The target was a DUF2642 domain-containing protein from Paenibacillus.

Target sequence: MIEELRIAAMYHQRVILTLQDGDLITGVVEMSTDPTRVKIRCIDGLVWVPYEDIVNVNRLITLH

Starting antibody Fv: VH: QVQLVQSGAEVKKPGASVKVSCKGSGYSSTTYLIHWVRQAPGQRLEWIGEINTKFGYAKYNQKFKGRVTLTVDISASTAYMELSSLRSEDTAVYYCARFVYDGGGVEYIWGQGTLVTVSS VL: DVVMTQSPLSLPVTPGEPASISCRSSQSLVYSKGPRYLNWYLQKPGQSPQLLIYGVSKRASGVPDRFSGSGSGTDFTLKISRVEAEDVGVYYCMQNLQEPYTFGQGTKVEIK

Co-folded model of the target and the binder:
């Protein structure tokens, strides 16, 4: 899961994150050095999501 | 329907603090950020900062660092902005705002604004 | 900080005519050749700002198609194909790529 997010950040991919409480977060993964959180660019700004809260990652892959 | 209702106008003396509330009719699970923006008379809009209502952390425009505190009471669906050490140049209308998805598009919902007047 | 510069700052219009507002950013608003992070807002007299355009060219919910946005990494344009009396107010561009998020000076559109 963390490796999948790292790949998504490397390729600037849009993801859907499923959280432990069932909430969804959609955005573009950005590169970050934060060891505990993923950096997601949402429509309204940057959101940092703790890895421990993420139960699923769905990458919306766009081939370049 | 998402609405943001802010607390009423305030008159403060220099050096005081003000706390503006922003009550939502249910925070959307698809967006978590509440932004705070102000507009001084005759000036451009100015971003103060944002609070993440899901994870509770805030980010601030460096201009306001040390004087602004953003908080949220999730059970009351209410966000707060507290500005301390008020000066006359802090006289402005203060807005809260958030993005919402409304089924067919995107909308940016603003509170009605709160006039804060700082005078001696 | 990213500086947003609008022109003109005052734009008198006749209803039925087109209008165009420019916005320039001091830095590119494109993340890695992907999405662009520029919004347009309208503040009508006595009202809160309202979103017109997000992501350079996408209309917000309920915004008429006479409003359109376009641009590059640093130069952006809002167009109104046929100005109506209800379109008066102050228009702001805003970047939301880099904190602090910043607004242009505003362009006051008024009936001449």
């Amino acid at each position: 899961m963390i490796e999948e997010l790292r790949i998504a950040a490397m390729y600037h991919q849009r993801v859907i994150l499923t959280l432990q409480d069932g909430d969804l977060i959609t955005g573009v993964v950005e590169m970050s050095t934060d060891p505990t959180r993923v950096k997601i660019r949402c429509i309204d700004g940057l959101v940092w999501v703790p890895y421990e809260d993420i139960v699923n990652v769905n990458r919306l892959i766009t081939l370049h | 329907q998402v609405q943001l209702v802010q607390s009423g106008a305030e008159v403060k003396k220099p050096g005081a603090s003000v706390k503006v509330s922003c009550k939502g009719s249910g925070y959307s699970s698809t967006t978590y950020l509440i932004h705070w923006v102000r507009q001084a008379p005759g000036q451009r809009l100015e971003w103060i900062g944002e609070i993440n209502t899901k994870f509770g952390y805030a980010k601030y425009n460096q201009k306001f660092k040390g004087r602004v505190t953003l908080t949220v009471d999730i059970s009351a669906s209410t966000a707060y902005m507290e500005l301390s050490s008020l000066r006359s140049e802090d006289t402005a209308v203060y807005y809260c705002a958030r993005f919402v998805y409304d089924g067919g598009g995107v909308e940016y919902i603003w509170g009605q604004g709160t006039l804060v007047t700082v005078s001696s | 900080d990213v500086v947003m510069t609008q022109s003109p700052l005052s734009l008198p219009v006749t209803p039925g005519e087109p209008a165009s507002i420019s916005c320039r950013s001091s830095q590119s608003l494109v993340y890695s050749k992907g999405p662009r992070y520029l919004n347009w807002y309208l503040q009508k007299p006595g009202q809160s700002p309202q979103l017109l355009i997000y992501g350079v060219s996408k209309r917000a919910s309920g915004v008429p198609d006479r409003f359109s946005g376009s641009g590059s990494g640093t130069d952006f344009t809002l167009k109104i194909s046929r100005v109506e009396a209800e379109d008066v107010g102050v228009y702001y561009c805003m970047q939301n790529l880099q904190e602090p998020y910043t607004f242009g000076q505003g362009t006051k559109v008024e009936i001449k």

None of these binders was made or tested, and all structures and binding effects are predictions.

The first trial changed H:phenylalanine 99 to tyrosine (H: and L: mark the binder's heavy and light chains, each numbered sequentially), and the modelled interaction got much weaker. H:Phe99, in CDR-H3, had rested against target Ile43 and Asp44, whereas the variant could not be placed reliably. The added hydroxyl may have lacked room or a hydrogen-bonding partner.

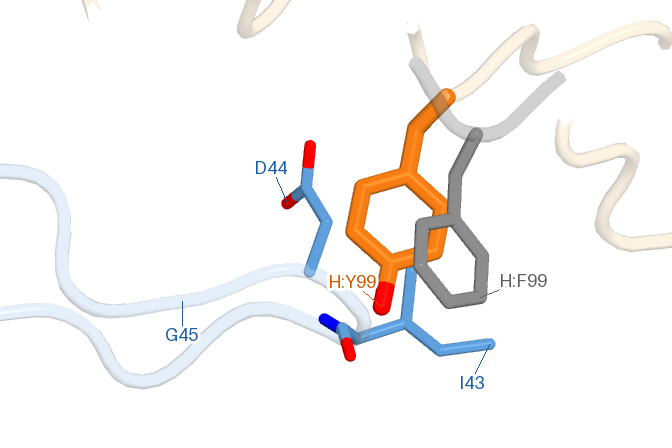
H:phenylalanine 99 to tyrosine, overlaid on the earlier pose, with the old side chain gray, the new one orange, and target Ile43, Asp44 and Gly45 blue. The close-ups each come from a single predicted structure, whose polar contacts are dashed; the description keeps to bonds found in a majority of the models.

Changing L:tyrosine 54 to valine, in the framework, left predicted binding about the same. Both side chains lay against target Ile43, suggesting that a small hydrophobic group could serve as well as a ring. The tyrosine stayed.

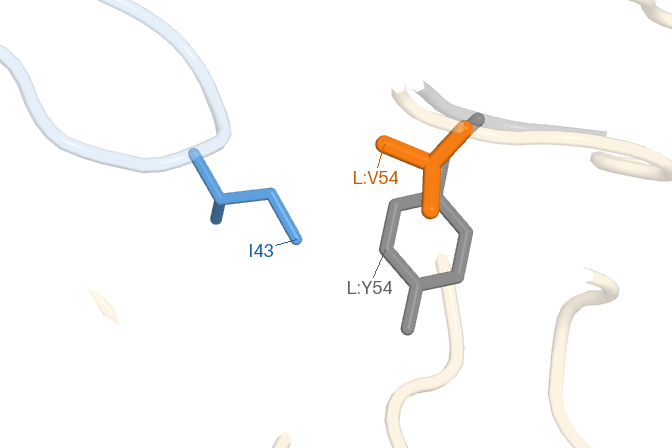
L:tyrosine 54 to valine, beside target Ile43.

The replacement of H:leucine 33 to glutamate, in CDR-H1, was predicted to diminish binding. Leucine had covered target Asp44, Gly45 and Val47, and the variant had no dependable binding geometry. Glutamate probably sacrificed nonpolar packing while bringing a negative charge close to the aspartate.

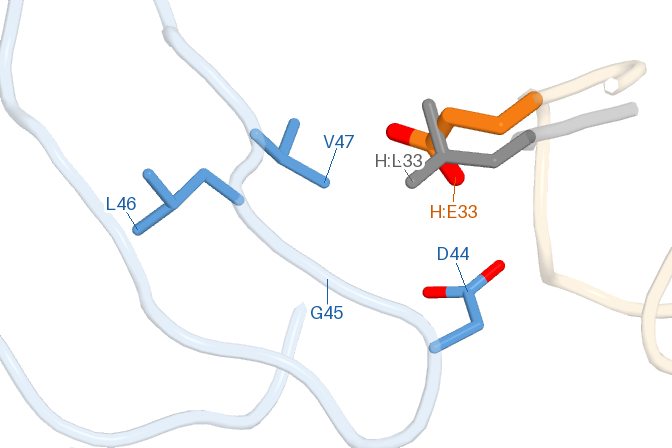
H:leucine 33 to glutamate, with target Asp44 through Val47.

With H:phenylalanine 99 to tryptophan, the modelled interaction got weaker. The variant's placement was uncertain, and its larger ring may have fitted poorly against target Ile43 and Asp44. Size alone could not explain this position, however, since the smaller tyrosine had fared worse.

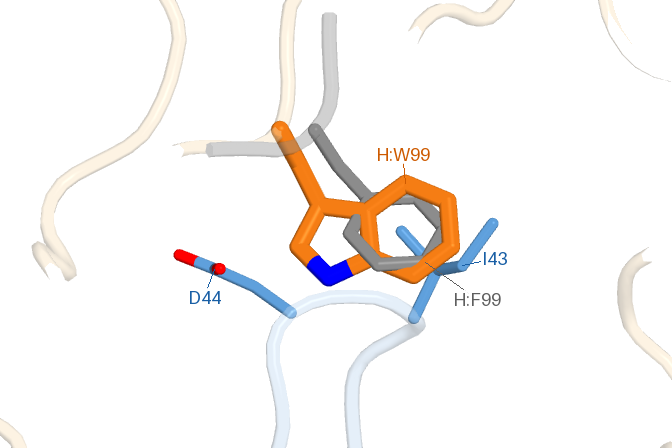
H:phenylalanine 99 to tryptophan, beside target Ile43 and Asp44.

Changing L:serine 32 to arginine, in CDR-L1, was predicted to diminish binding sharply. Serine had touched target His12 and hydrogen-bonded to it. No trustworthy arrangement emerged with arginine, whose long, charged side chain may have crowded a spot suited to a small one.

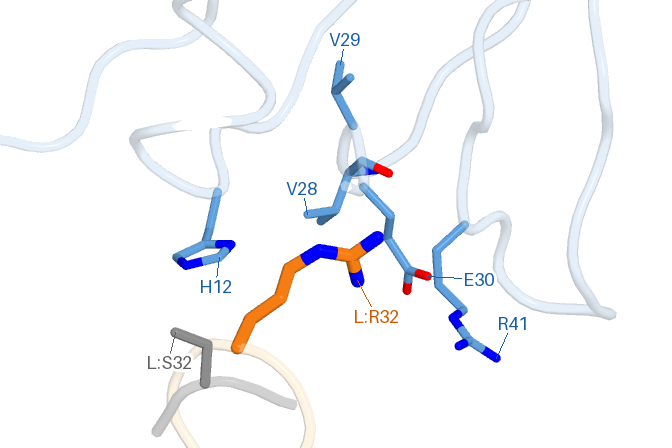
L:serine 32 to arginine, overlaid on the earlier pose near target His12, Glu30 and Arg41.

The next trial, L:tyrosine 37 to asparagine, made little difference to the modelled interaction and was not kept. The CDR-L1 tyrosine had leaned on target Arg41, which the shorter asparagine hardly reached. That packing apparently contributed little.

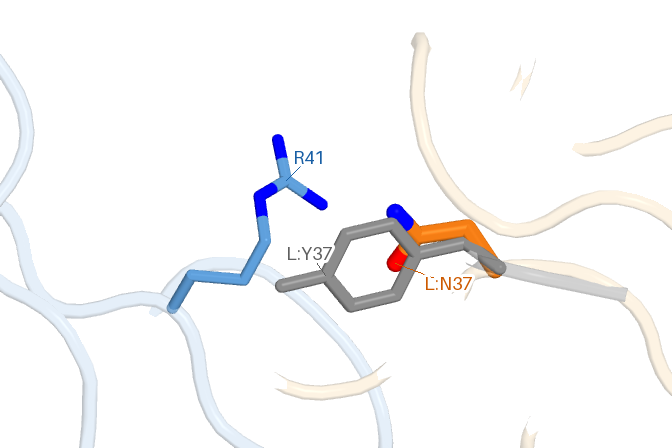
L:tyrosine 37 to asparagine, beside target Arg41.

In CDR-L3, changing L:leucine 97 to tyrosine left predicted binding essentially unchanged. Both residues hydrogen-bonded to target Arg41 through their backbone, a contact that needs no particular side chain. The ring added packing against Arg41 without evident benefit, so leucine remained.

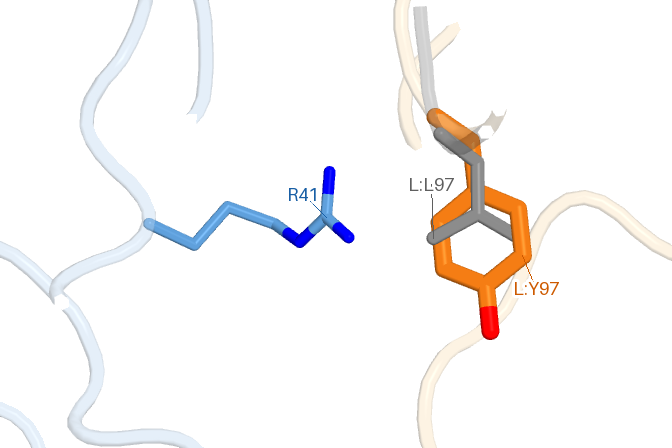
L:leucine 97 to tyrosine, beside target Arg41.

After the replacement of H:histidine 35 to lysine, the modelled interaction got weaker. This CDR-H1 histidine had hydrogen-bonded to the backbone of target Asp44, and the variant could not be positioned with confidence. A flexible lysine may have been unable to hold a donor where the rigid ring had. The starting sequence was still the best design so far.

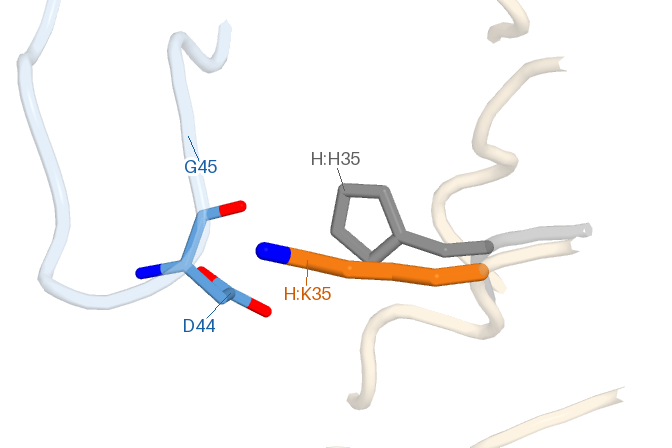
H:histidine 35 to lysine, overlaid on the earlier pose near target Asp44 and Gly45.

Together, H:phenylalanine 55 to tyrosine and L:tyrosine 31 to phenylalanine were predicted to boost binding. In CDR-H2, H:Tyr55 preserved the ring's packing against target Val49 and Pro50 and also reached Asp53, forming a hydrogen bond. In CDR-L1, L:Phe31 still touched target His12 but gave up the hydrogen bond to it and the contact with Glu30. Neighbouring L:Ser32 also stopped packing against His12.

Pairing a hydroxyl with the target's carboxylate plausibly helped, but neither replacement was tried alone, so the credit could not be divided. Both were carried forward.

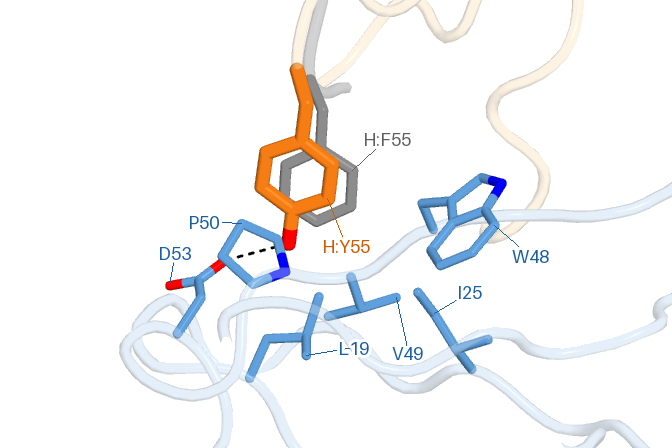
H:phenylalanine 55 to tyrosine, with target residues including Val49, Pro50 and Asp53.

Combining H:threonine 31 to serine with H:phenylalanine 99 to lysine made the modelled interaction far weaker than in the best design so far. H:Thr31, in CDR-H1, had only grazed target Asp44, while H:Phe99 had pressed against Ile43 and Asp44. The variant's contacts could not be established. Losing the ring was the likelier cause, given the other results at H:99, although this trial did not isolate it.

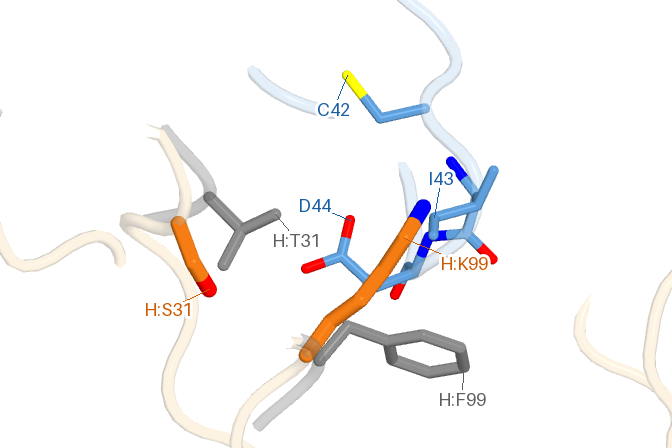
H:threonine 31 to serine and H:phenylalanine 99 to lysine, overlaid on the earlier pose near target Cys42, Ile43 and Asp44.

Changing H:tyrosine 32 to asparagine, in CDR-H1, strengthened the modelled interaction, and it was kept. Tyrosine had hydrogen-bonded to target Asp23 and lain against Asp23 and Ile25, whereas asparagine merely brushed Ile25. Nearby, however, H:Thr31 and H:His35 gained hydrogen bonds to target Asp44, and H:His35 also packed against it. Removing the bulky ring may have let the loop settle closer to Asp44, an effect that inspecting the replaced residue alone would miss.

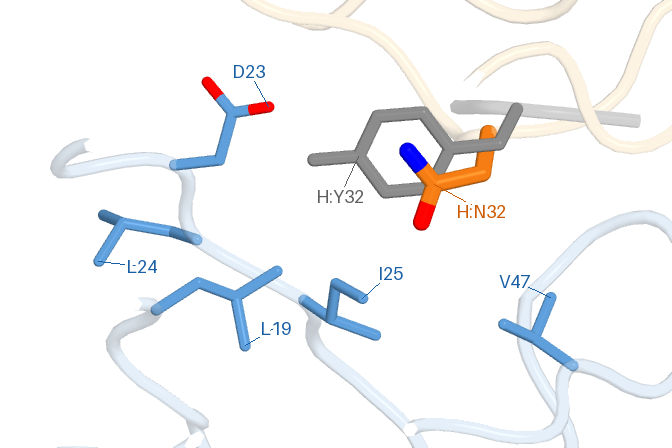
H:tyrosine 32 to asparagine, with target residues including Asp23 and Ile25.

With L:lysine 33 to histidine, predicted binding held steady. Neither residue made a persistent contact with the target from this CDR-L1 position, and lysine was retained.

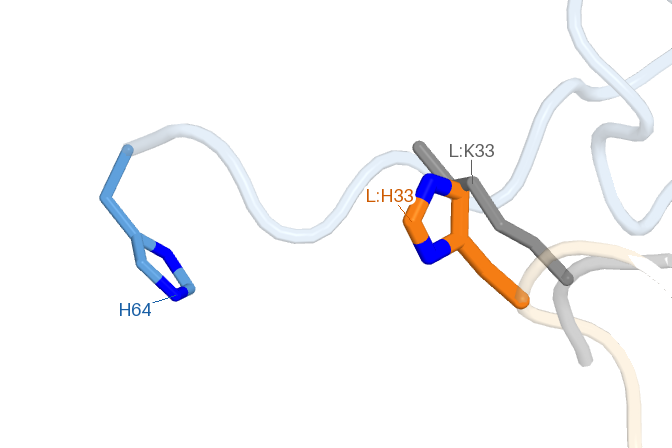
L:lysine 33 to histidine, shown with target His64.

The pair H:lysine 54 to asparagine and L:asparagine 96 to tyrosine was predicted to diminish binding greatly. H:Lys54, in CDR-H2, had formed salt bridges with target Asp21 and Asp23 and lain alongside Leu19. L:Asn96, in CDR-L3, had hydrogen-bonded to the backbone of target Ile43. The variant gave no reliable complex. Losing the positive charge, crowding the backbone contact with a ring, or both could have been responsible.

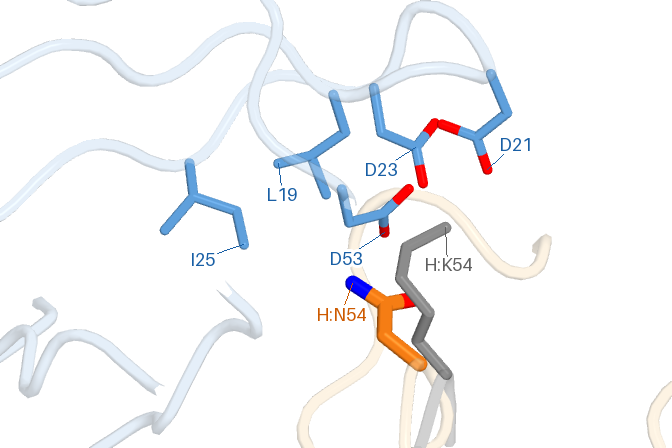
H:lysine 54 to asparagine, overlaid on the earlier pose near target Leu19, Asp21 and Asp23.

Changing H:asparagine 52 to serine, in CDR-H2, weakened the modelled interaction and was not kept. Asparagine had just reached target Val47, and serine made no lasting contact. H:His35 lost its packing against target Asp44, but H:Glu50 gained a hydrogen bond to the Leu46 backbone, and L:Asn96 and L:Leu97 gained contacts with Arg41. These mixed changes did not clearly explain the result.

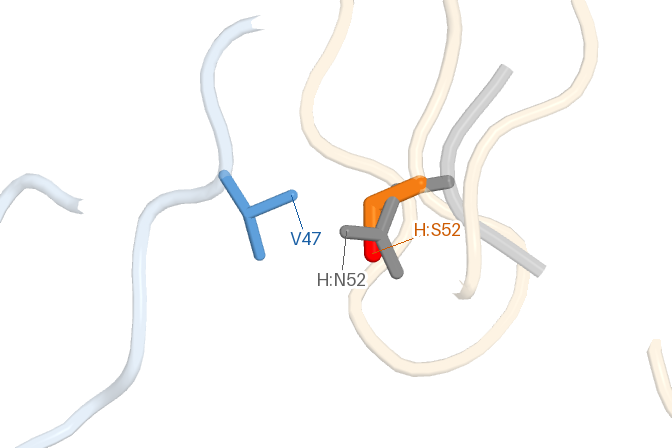
H:asparagine 52 to serine, near target Val47.

The replacement of H:lysine 59 to leucine, in CDR-H2, was predicted to boost binding and was kept. Lysine had only skimmed target Leu46 and Trp48, while leucine settled against Leu46, probably a better match for that nonpolar side chain. Elsewhere, H:Glu50 gained a hydrogen bond to the target's Leu46 backbone, H:Tyr57 met Pro50, and L:Glu99 formed a salt bridge with Arg41. The benefit may therefore have been partly indirect.

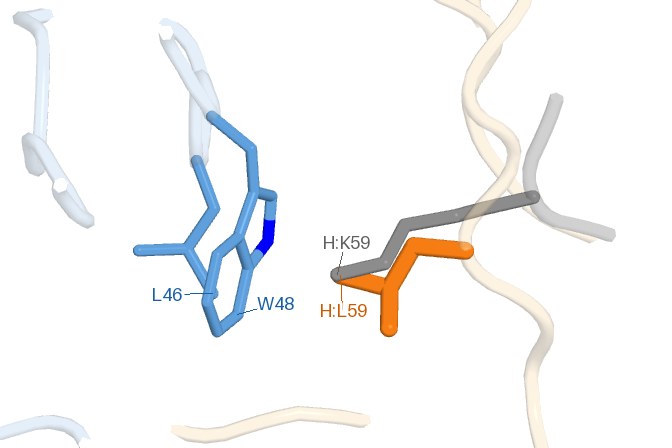
H:lysine 59 to leucine, beside target Leu46 and Trp48.

The best design overall carried H:Asn32, H:Tyr55, H:Leu59 and L:Phe31. Its modelled interaction was much stronger than that of the start, and its interface was predicted with moderate confidence.

Final sequence: VH: QVQLVQSGAEVKKPGASVKVSCKGSGYSSTTNLIHWVRQAPGQRLEWIGEINTKYGYALYNQKFKGRVTLTVDISASTAYMELSSLRSEDTAVYYCARFVYDGGGVEYIWGQGTLVTVSS VL: DVVMTQSPLSLPVTPGEPASISCRSSQSLVFSKGPRYLNWYLQKPGQSPQLLIYGVSKRASGVPDRFSGSGSGTDFTLKISRVEAEDVGVYYCMQNLQEPYTFGQGTKVEIK

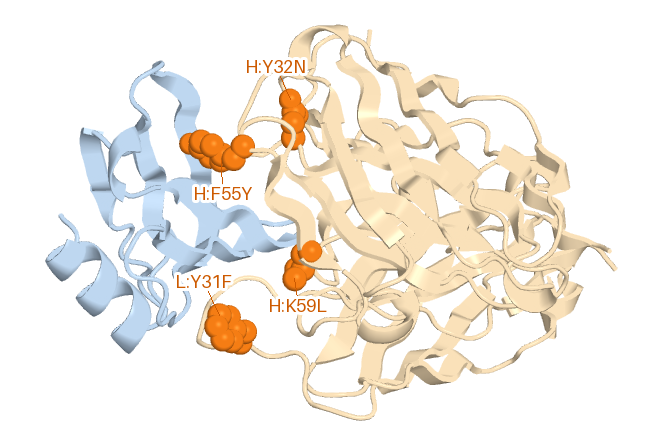
The final complex, with the target pale blue, the binder pale orange, and side chains that differ from the start as orange spheres.

Overall, the predictions favored a close fit along the target from Ile43 to Val47: phenylalanine at H:99, nonpolar leucines at H:33 and H:59, and hydrogen bonds to the target backbone from H:His35, H:Glu50 and L:Asn96. Around this core, the favored design set a positive H:Lys54 against target Asp21 and Asp23, a negative L:Glu99 against Arg41, and tyrosines at H:55 and H:57 over Trp48 to Pro50, with H:Tyr55 also bonding to Asp53. Asparagine was preferred to tyrosine at H:32 and to serine at H:52, while L:33, L:37, L:54 and L:97 tolerated the replacements tried.

The predictions argued against tyrosine or tryptophan at H:99, glutamate at H:33, lysine at H:35 and arginine at L:32. Lysine at H:99, asparagine at H:54 and tyrosine at L:96 were also suspect, though each was tried only alongside another replacement.